Mutating a nanobody against a lipocalin-like protein

The target was a lipocalin-like domain-containing protein from Deinococci.

Target sequence: MRIVWFSVLLLAGLGLAQWQNREALITDFRQVQGVWTIKLDYVEVRDCNRDDCPAGLEISNQNPLLRTFRFTPSTRIFLLKSAGEYFQATPQQLIQGLGGRNFGWSFDKYTPFYIRVNEAKREIIELRQMYLP

Starting nanobody, numbered sequentially along the chain: EVQLVESGGRLVRTGGSLRLSCAASGFTFKIHRAGWFRQAPGKEREVVAAINSDGGNTWHADSVKGRFTISRDNAKNTVYLQMNSLKPEDTAVYYCAAYVYDDARNAYYYYWGQGTQVTVSS

This is the structural model for those sequences.
């Protein structure tokens, strides 16, 4: 029974069962009434090894719906300082990077991020810059 | 359809210079982020240099910093690696890779070239 399963998960795993992993483009990031607020455009990332797709990686946008999430005090941001090497960043550093500042491995509005979210609460748990080697 | 073709790899002596080219062909979309990678026999492929879409931001591995320079010519849809002060340890197959938008599929692709051999003799 779907309702029974959902109720058991909600009771047994509050907070742990509510997060999801996504990939997304960042379309907007600013403070709204003192709270860091992010708009995401979900993308699908997959290996591509067919004749019509000779690349090793495909990043597609099948659903153009923009989704708004809030930061919490526990939200973590990881940006690249070099090839494959991360550092924990502040929200201000994320804005600066989106504006063109290079912390060692640049990103822009076309760079996907790995996102951990609580979709039910509309909260971001973690943002991690995708390393495109 | 989409092809990245490296050229310019050859045998050179220690202290010599080479310029590698990576050209995108057969399409109308632009190369965004691009990079040069290398793989020596028995080693894992490593990133050597990277460049953003307009060329304003570059990255070079410590092992090549000051000797290699990545650049691009967006009018020619081409990415370059200028290699100076070559050493025997620079001997490898050099690969180009690029992040490209395909408007018809509404998707980004990360393409690899086939590689060009660079051999640096003592």
């Amino acid at each position: 029974m779907r309702i029974v399963w959902f109720s058991v998960l909600l009771l047994a795993g509050l907070g742990l069962a509510q997060w999801q992993n996504r990939e997304a483009l960042i379309t907007d990031f600013r403070q709204v009434q003192g709270v860091w607020t992010i708009k995401l455009d979900y993308v699908e990332v997959r290996d591509c090894n067919r004749d019509d797709c000779p690349a090793g990686l495909e990043i597609s946008n099948q659903n153009p719906l923009l989704r708004t999430f809030r930061f919490t005090p526990s939200t973590r941001i990881f940006l690249l300082k070099s090839a494959g090497e991360y550092f924990q960043a502040t929200p201000q550093q994320l804005i600066q990077g989106l504006g063109g500042r290079n912390f060692g491995w640049s990103f822009d509005k076309y760079t996907p991020f790995y996102i951990r979210v609580n979709e039910a609460k509309r909260e971001i748990i973690e943002l991690r810059q995708m390393y495109l080697p | 359809e989409v092809q990245l073709v490296e050229s310019g790899g050859r045998l050179v002596r220690t202290g010599g210079s080479l310029r590698l080219s990576c050209a995108a062909s057969g399409f109308t979309f632009k190369i965004h982020r691009a990079g040069w990678f290398r793989q020596a026999p028995g080693k894992e492929r490593e990133v050597v240099a990277a460049i953003n879409s307009d060329g304003g931001n570059t990255w070079h591995a410590d092992s090549v910093k000051g000797r290699f320079t990545i650049s691009r010519d967006n009018a020619k849809n081409t990415v370059y690696l200028q290699m100076n002060s070559l050493k025997p340890e620079d001997t490898a197959v050099y690969y180009c890779a690029a992040y490209v938008y395909d408007d018809a599929r509404n998707a980004y692709y990360y393409y690899w070239g086939q590689g060009t051999q660079v051999t640096v003799s003592s």

All structures and binding effects described here were computed rather than measured.

The first design changed the binder's tyrosine 108 and tyrosine 111, both in CDR3, to phenylalanine. Tyr108 lay against target Tyr110 and shared a backbone hydrogen bond with target Ile59, while Tyr111 touched target Pro54 and Ala55. Predicted affinity rose, and this design became the baseline. Phe108 kept the old contacts, and Phe111 stayed on Pro54. Neither hydroxyl had shown a partner on the target, so removing them may have made burial cheaper, though the effects of the two mutations were not separated.

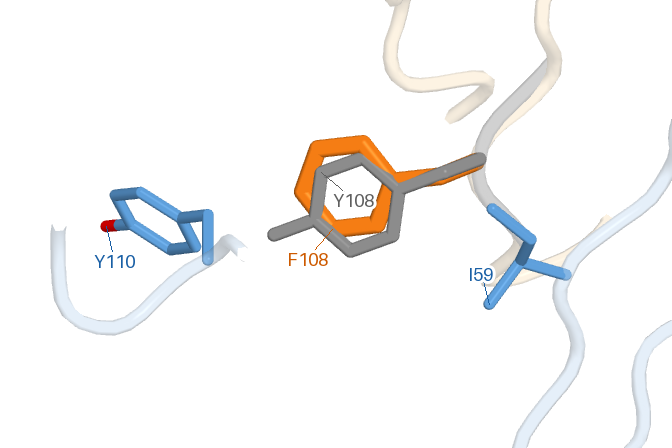
Tyrosine 108 to phenylalanine, with the old side chain gray, the new one orange, and target Ile59 and Tyr110 blue. The close-ups each come from a single predicted structure, whose polar contacts are dashed; the text counts only contacts that most of the models share.

The second design changed tyrosine 99 to phenylalanine and tyrosine 109 to aspartate in CDR3. Tyr99 touched target Ile59, Tyr110, Pro112 and Leu132 and hydrogen-bonded to that tyrosine's backbone. Binder Tyr109 rested on target Glu58 and hydrogen-bonded to it. The design scored far below the baseline, and no reliable complex was modelled. Phenylalanine lacks a hydrogen-bonding hydroxyl, and aspartate would put a negative charge beside Glu58, so either could have been responsible.

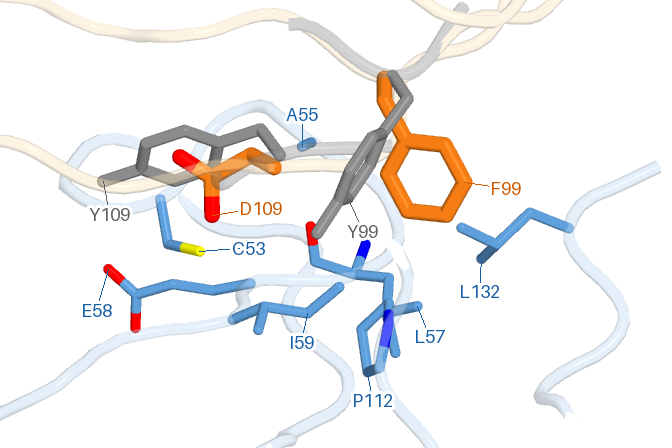
Tyrosine 99 to phenylalanine and tyrosine 109 to aspartate, overlaid on the baseline pose near target Glu58, Ile59, Pro112 and Leu132.

Next, the binder's own tyrosine 110, in CDR3, was mutated to arginine. It had touched target Leu57, Leu132 and Pro133 and shared a backbone hydrogen bond with Leu57. The mutation was predicted to diminish binding. Arginine kept that bond and touched target Ala55 and Leu57, but left Leu132 and Pro133, while binder Tyr99 traded target Tyr110 for Leu57. A charged side chain probably suited this nonpolar patch poorly.

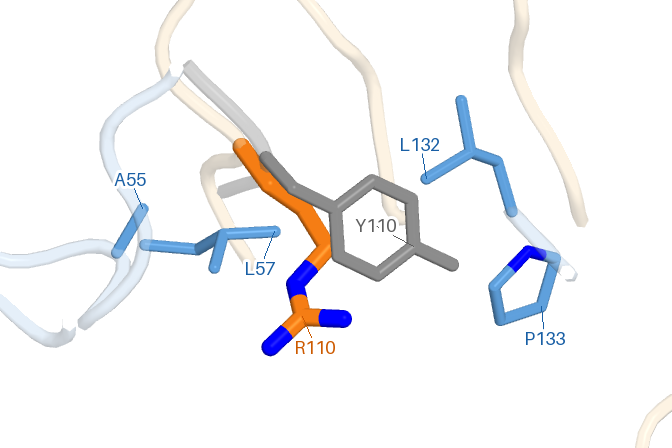
Binder tyrosine 110 to arginine, with target Ala55, Leu57, Leu132 and Pro133.

The fourth design changed binder tyrosine 110 to methionine and phenylalanine 111 to isoleucine. The tyrosine sat on that same nonpolar patch, and the phenylalanine on target Pro54. Predicted affinity fell sharply, and the binder could not be placed with confidence. Both replacements were hydrophobic, which suggested that shape mattered too.

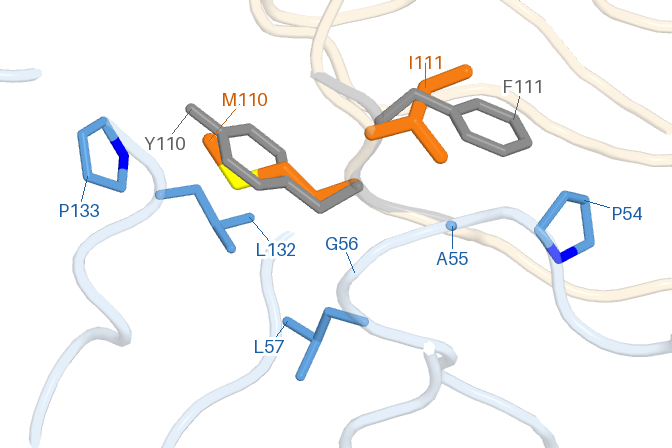
Binder tyrosine 110 to methionine and phenylalanine 111 to isoleucine, overlaid on the baseline pose near target Pro54, Leu57, Leu132 and Pro133.

The fifth design mutated binder tyrosine 110 to methionine alone, replacing the ring beside target Leu57, Leu132 and Pro133. It scored far below the baseline and gave no trustworthy binding geometry. Methionine was therefore enough for a large predicted loss, perhaps because its flexible chain was costly to hold in place.

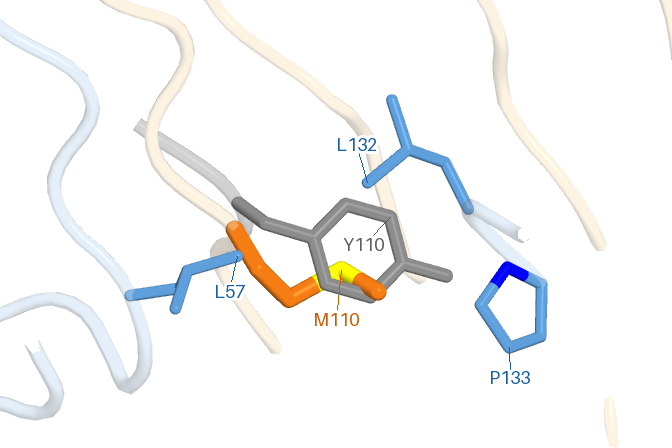
Binder tyrosine 110 to methionine, overlaid on the baseline pose near target Leu57, Leu132 and Pro133.

Another design paired binder asparagine 52 to glycine with tyrosine 110 to phenylalanine. Asn52, in CDR2, only grazed target Ser106, while the tyrosine covered the patch around target Leu57. The pair was predicted to diminish binding greatly, and the arrangement of the complex was uncertain. Glycine may have loosened CDR2, or the hydroxyl may have mattered in a way the contacts did not show.

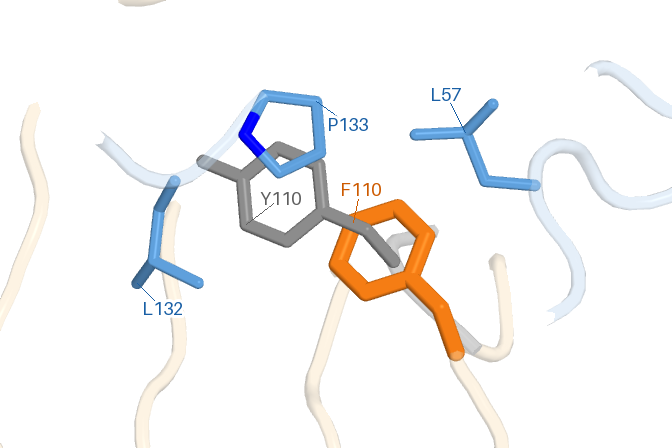
Binder tyrosine 110 to phenylalanine, with target Leu57, Leu132 and Pro133.

In CDR2, alanine 50 was then mutated to tyrosine. Its methyl group had rested against target Trp105. Predicted affinity fell steeply, with no dependable model of the complex. Since alanine already reached the tryptophan, there was probably no room for a large ring.

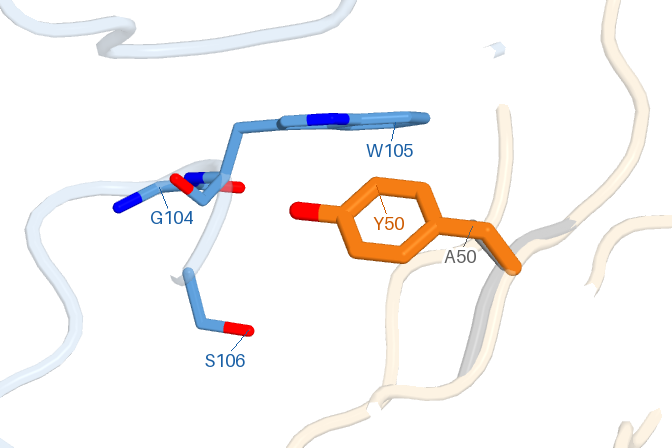
Alanine 50 to tyrosine, overlaid on the baseline pose near target Gly104, Trp105 and Ser106.

The eighth design changed histidine 32 to isoleucine in CDR1 and alanine 107 to valine in CDR3. His32 touched target Tyr110, and Ala107 touched target Ser60. This design scored above the baseline and replaced it. Ile32 stayed on target Tyr110, while Val107 lay against target Glu58, which lost its hydrogen bond to binder Tyr109. Branched nonpolar side chains may have fitted more closely, and valine favors the extended backbone suited to pairing with a strand. Neither mutation was tested alone.

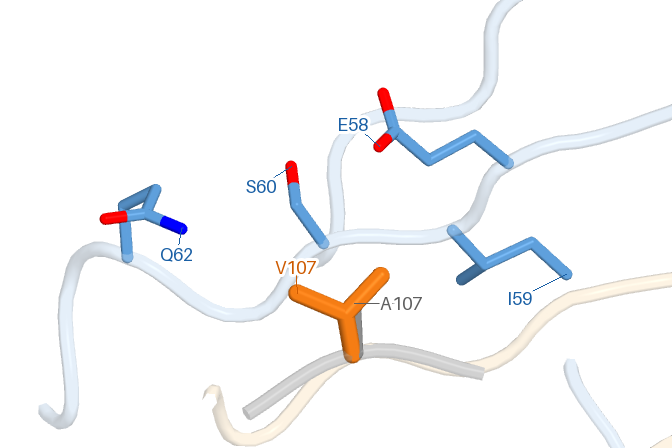
Alanine 107 to valine, with target Glu58, Ile59, Ser60 and Gln62.

On this baseline, binder tyrosine 110 was mutated to leucine. The tyrosine now leaned only on target Pro133, while keeping its backbone bond to target Leu57. The mutation was predicted to boost binding and was carried forward. Leucine touched both residues and formed backbone hydrogen bonds with target Gly56 and Leu57. Binder Arg33 also reached Pro133 and bonded to its backbone. A compact, branched side chain may have settled where the longer methionine and arginine could not, although those were tried on an earlier baseline.

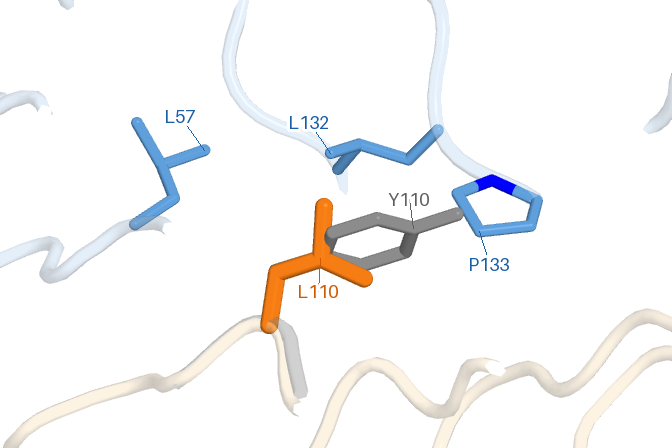
Binder tyrosine 110 to leucine, with target Leu57, Leu132 and Pro133.

The tenth design changed alanine 34 to methionine in CDR1, where the alanine just brushed target Pro133. It scored far below the baseline. Methionine found no stable partner on the target, and hydrogen bonds were lost from binder Arg33 to target Ser106 and from binder Trp59 to target Ser82. The added bulk probably disturbed the surrounding binding surface.

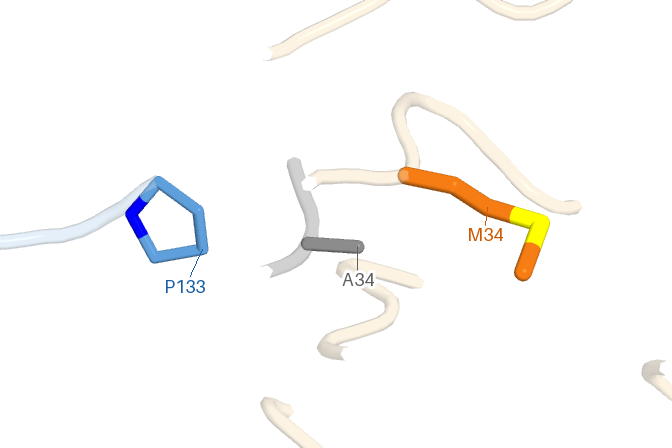
Alanine 34 to methionine, with target Pro133.

Then came arginine 33 to serine in CDR1 with tyrosine 109 to proline in CDR3. Arg33 touched target Pro133 and hydrogen-bonded to its backbone, as well as to the backbone and side chain of target Ser106. Tyr109 lay on target Ala55 and Glu58. Predicted affinity fell a long way, and no convincing bound structure emerged. Serine was probably too short to bridge arginine's partners, and proline may have distorted the stretch of CDR3 paired with the target strand.

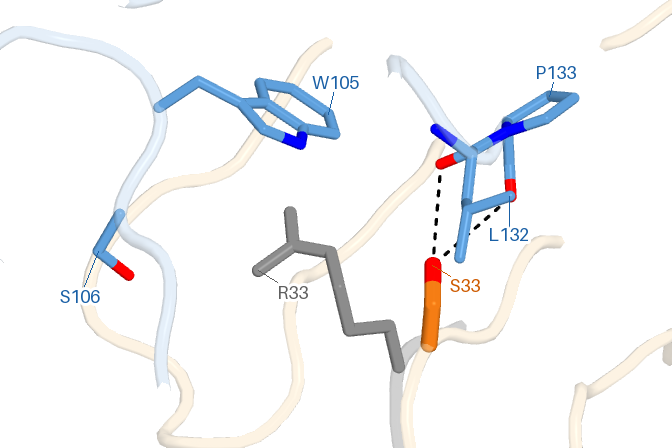
Arginine 33 to serine, with target Trp105, Ser106, Leu132 and Pro133.

The twelfth design changed asparagine 106 to arginine and phenylalanine 108 to tyrosine in CDR3. Asn106 lay against target Asn61 and hydrogen-bonded to its backbone. Phe108 touched target Leu25 and Tyr110 and shared a backbone bond with target Ile59. Together the mutations were predicted to diminish binding. Arg106 made no lasting contact, and Tyr108 lost Leu25 while keeping the rest. The cost could have come from the missing Asn61 bonds, a hydroxyl near nonpolar Leu25, or both.

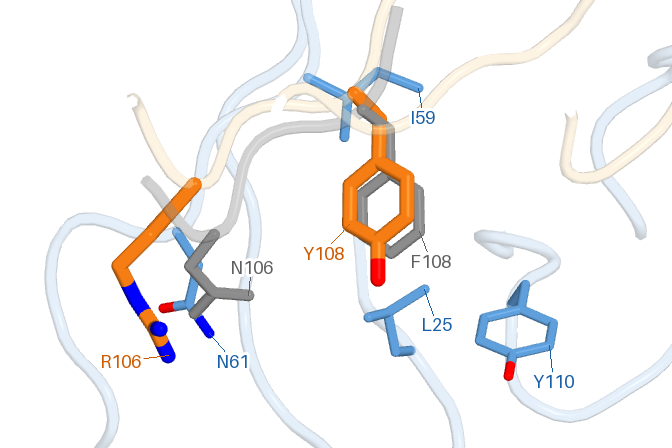
Phenylalanine 108 to tyrosine and asparagine 106 to arginine, with target Leu25, Ile59, Asn61 and Tyr110.

Binder phenylalanine 108 was next mutated to leucine, replacing the ring that touched target Leu25 and Tyr110. The design scored far below the baseline. Leucine touched target Ile59 and kept the backbone bond there, but reached neither of the ring's partners. Binder Arg33 also lost target Pro133, and binder Tyr99 lost its bond to target Tyr110. An aromatic ring's reach seemed to help seat the wider interface.

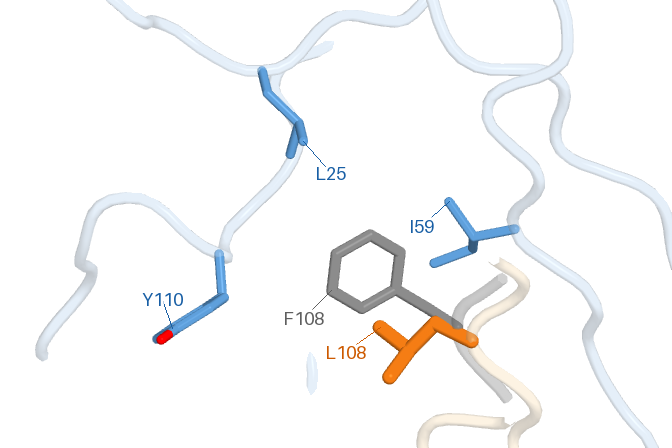
Phenylalanine 108 to leucine, with target Leu25, Ile59 and Tyr110.

The fourteenth design combined tryptophan 59 to glutamine in CDR2 with leucine 110 to aspartate in CDR3. Trp59 touched target Ala83 and Trp105 and hydrogen-bonded to target Ser82, while Leu110 lay on target Leu57 and Pro133. Predicted affinity fell heavily. Gln59 retained only Trp105. Asp110 kept leucine's neighbors and bonded to the backbone of target Gly56 and Leu57. Binder Val47 reached Trp105, and binder Tyr109 regained its bond to target Glu58. These gains probably could not repay burying a charge, losing a large ring, or both.

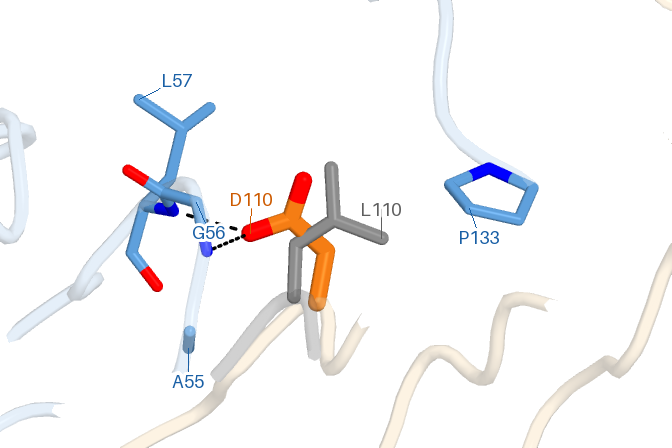
Leucine 110 to aspartate, with target Ala55, Gly56, Leu57 and Pro133.

In CDR1, lysine 30 to histidine was paired with arginine 33 to serine. Lys30 made only glancing contact with target Tyr110, while Arg33 bridged target Ser106 and Pro133. The pair was predicted to diminish binding severely. His30 had no persistent contact, and Ser33 kept only the bond to the Pro133 backbone. The broken bridge was a plausible cause, since both designs with Ser33 fared poorly, but that mutation was never isolated.

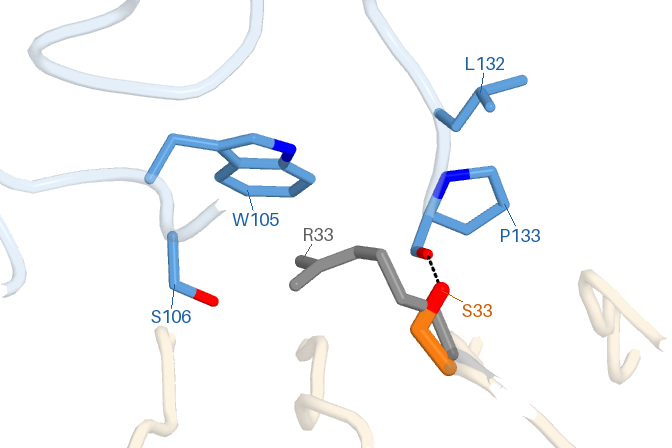
Arginine 33 to serine, beside target Trp105, Ser106, Leu132 and Pro133.

The sixteenth design changed tyrosine 109 to histidine in CDR3, where the tyrosine covered target Ala55 and Glu58. It scored below the baseline. Histidine touched only Glu58, and binder Leu110 lost its backbone bond to target Gly56. The smaller ring may have held this stretch less firmly against the target strand.

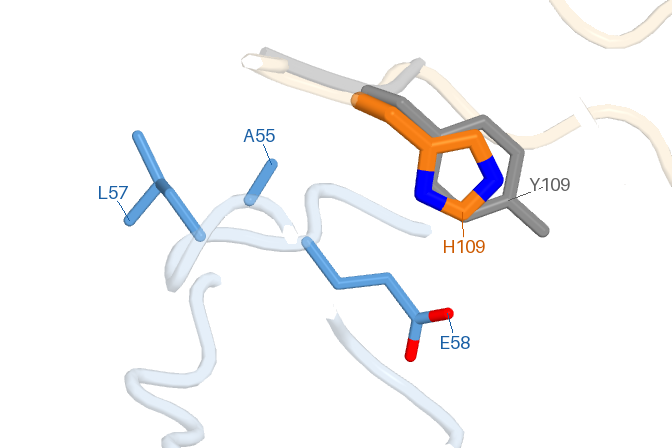
Tyrosine 109 to histidine, with target Ala55, Leu57 and Glu58.

The best design was the ninth, which carried histidine 32 to isoleucine, alanine 107 to valine, tyrosine 108 to phenylalanine, tyrosine 110 to leucine and tyrosine 111 to phenylalanine. It scored far above the starting nanobody, and its interface was predicted with confidence.

Final sequence: EVQLVESGGRLVRTGGSLRLSCAASGFTFKIIRAGWFRQAPGKEREVVAAINSDGGNTWHADSVKGRFTISRDNAKNTVYLQMNSLKPEDTAVYYCAAYVYDDARNVFYLFWGQGTQVTVSS

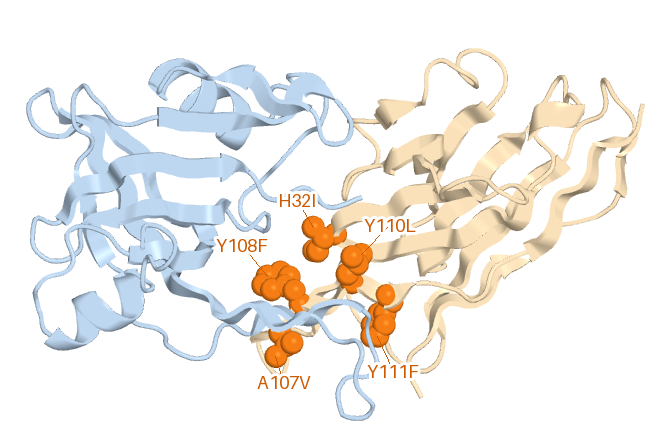
The whole final complex, with the target pale blue, the binder pale orange and the side chains that differ from the start as orange spheres.

The predictions favored a binder whose CDR3 backbone paired with the target from Gly56 to Asn61, through binder Asn106, Phe108 and Leu110. Along that stretch they preferred phenylalanine at 108 to reach target Leu25 and Tyr110, tyrosine at 109 over target Ala55 and Glu58, and compact, nonpolar leucine at 110 against target Leu57 and Pro133. Nonpolar Ile32, Val107 and Phe111 in the binder were also favored, though only within paired mutations. Elsewhere, the best design kept Tyr99 with its ring and hydroxyl by target Tyr110, a long Arg33 bridging target Ser106 and Pro133, and small Ala50 and aromatic Trp59 against target Trp105.

The predictions argued against bulk at binder positions 34 and 50, leucine at 108, histidine at 109, and methionine or arginine at 110. Paired mutations gave less direct warnings against aspartate at 109 or 110, proline at 109, and replacing the binder's Arg33, Trp59, Tyr99 or Asn106.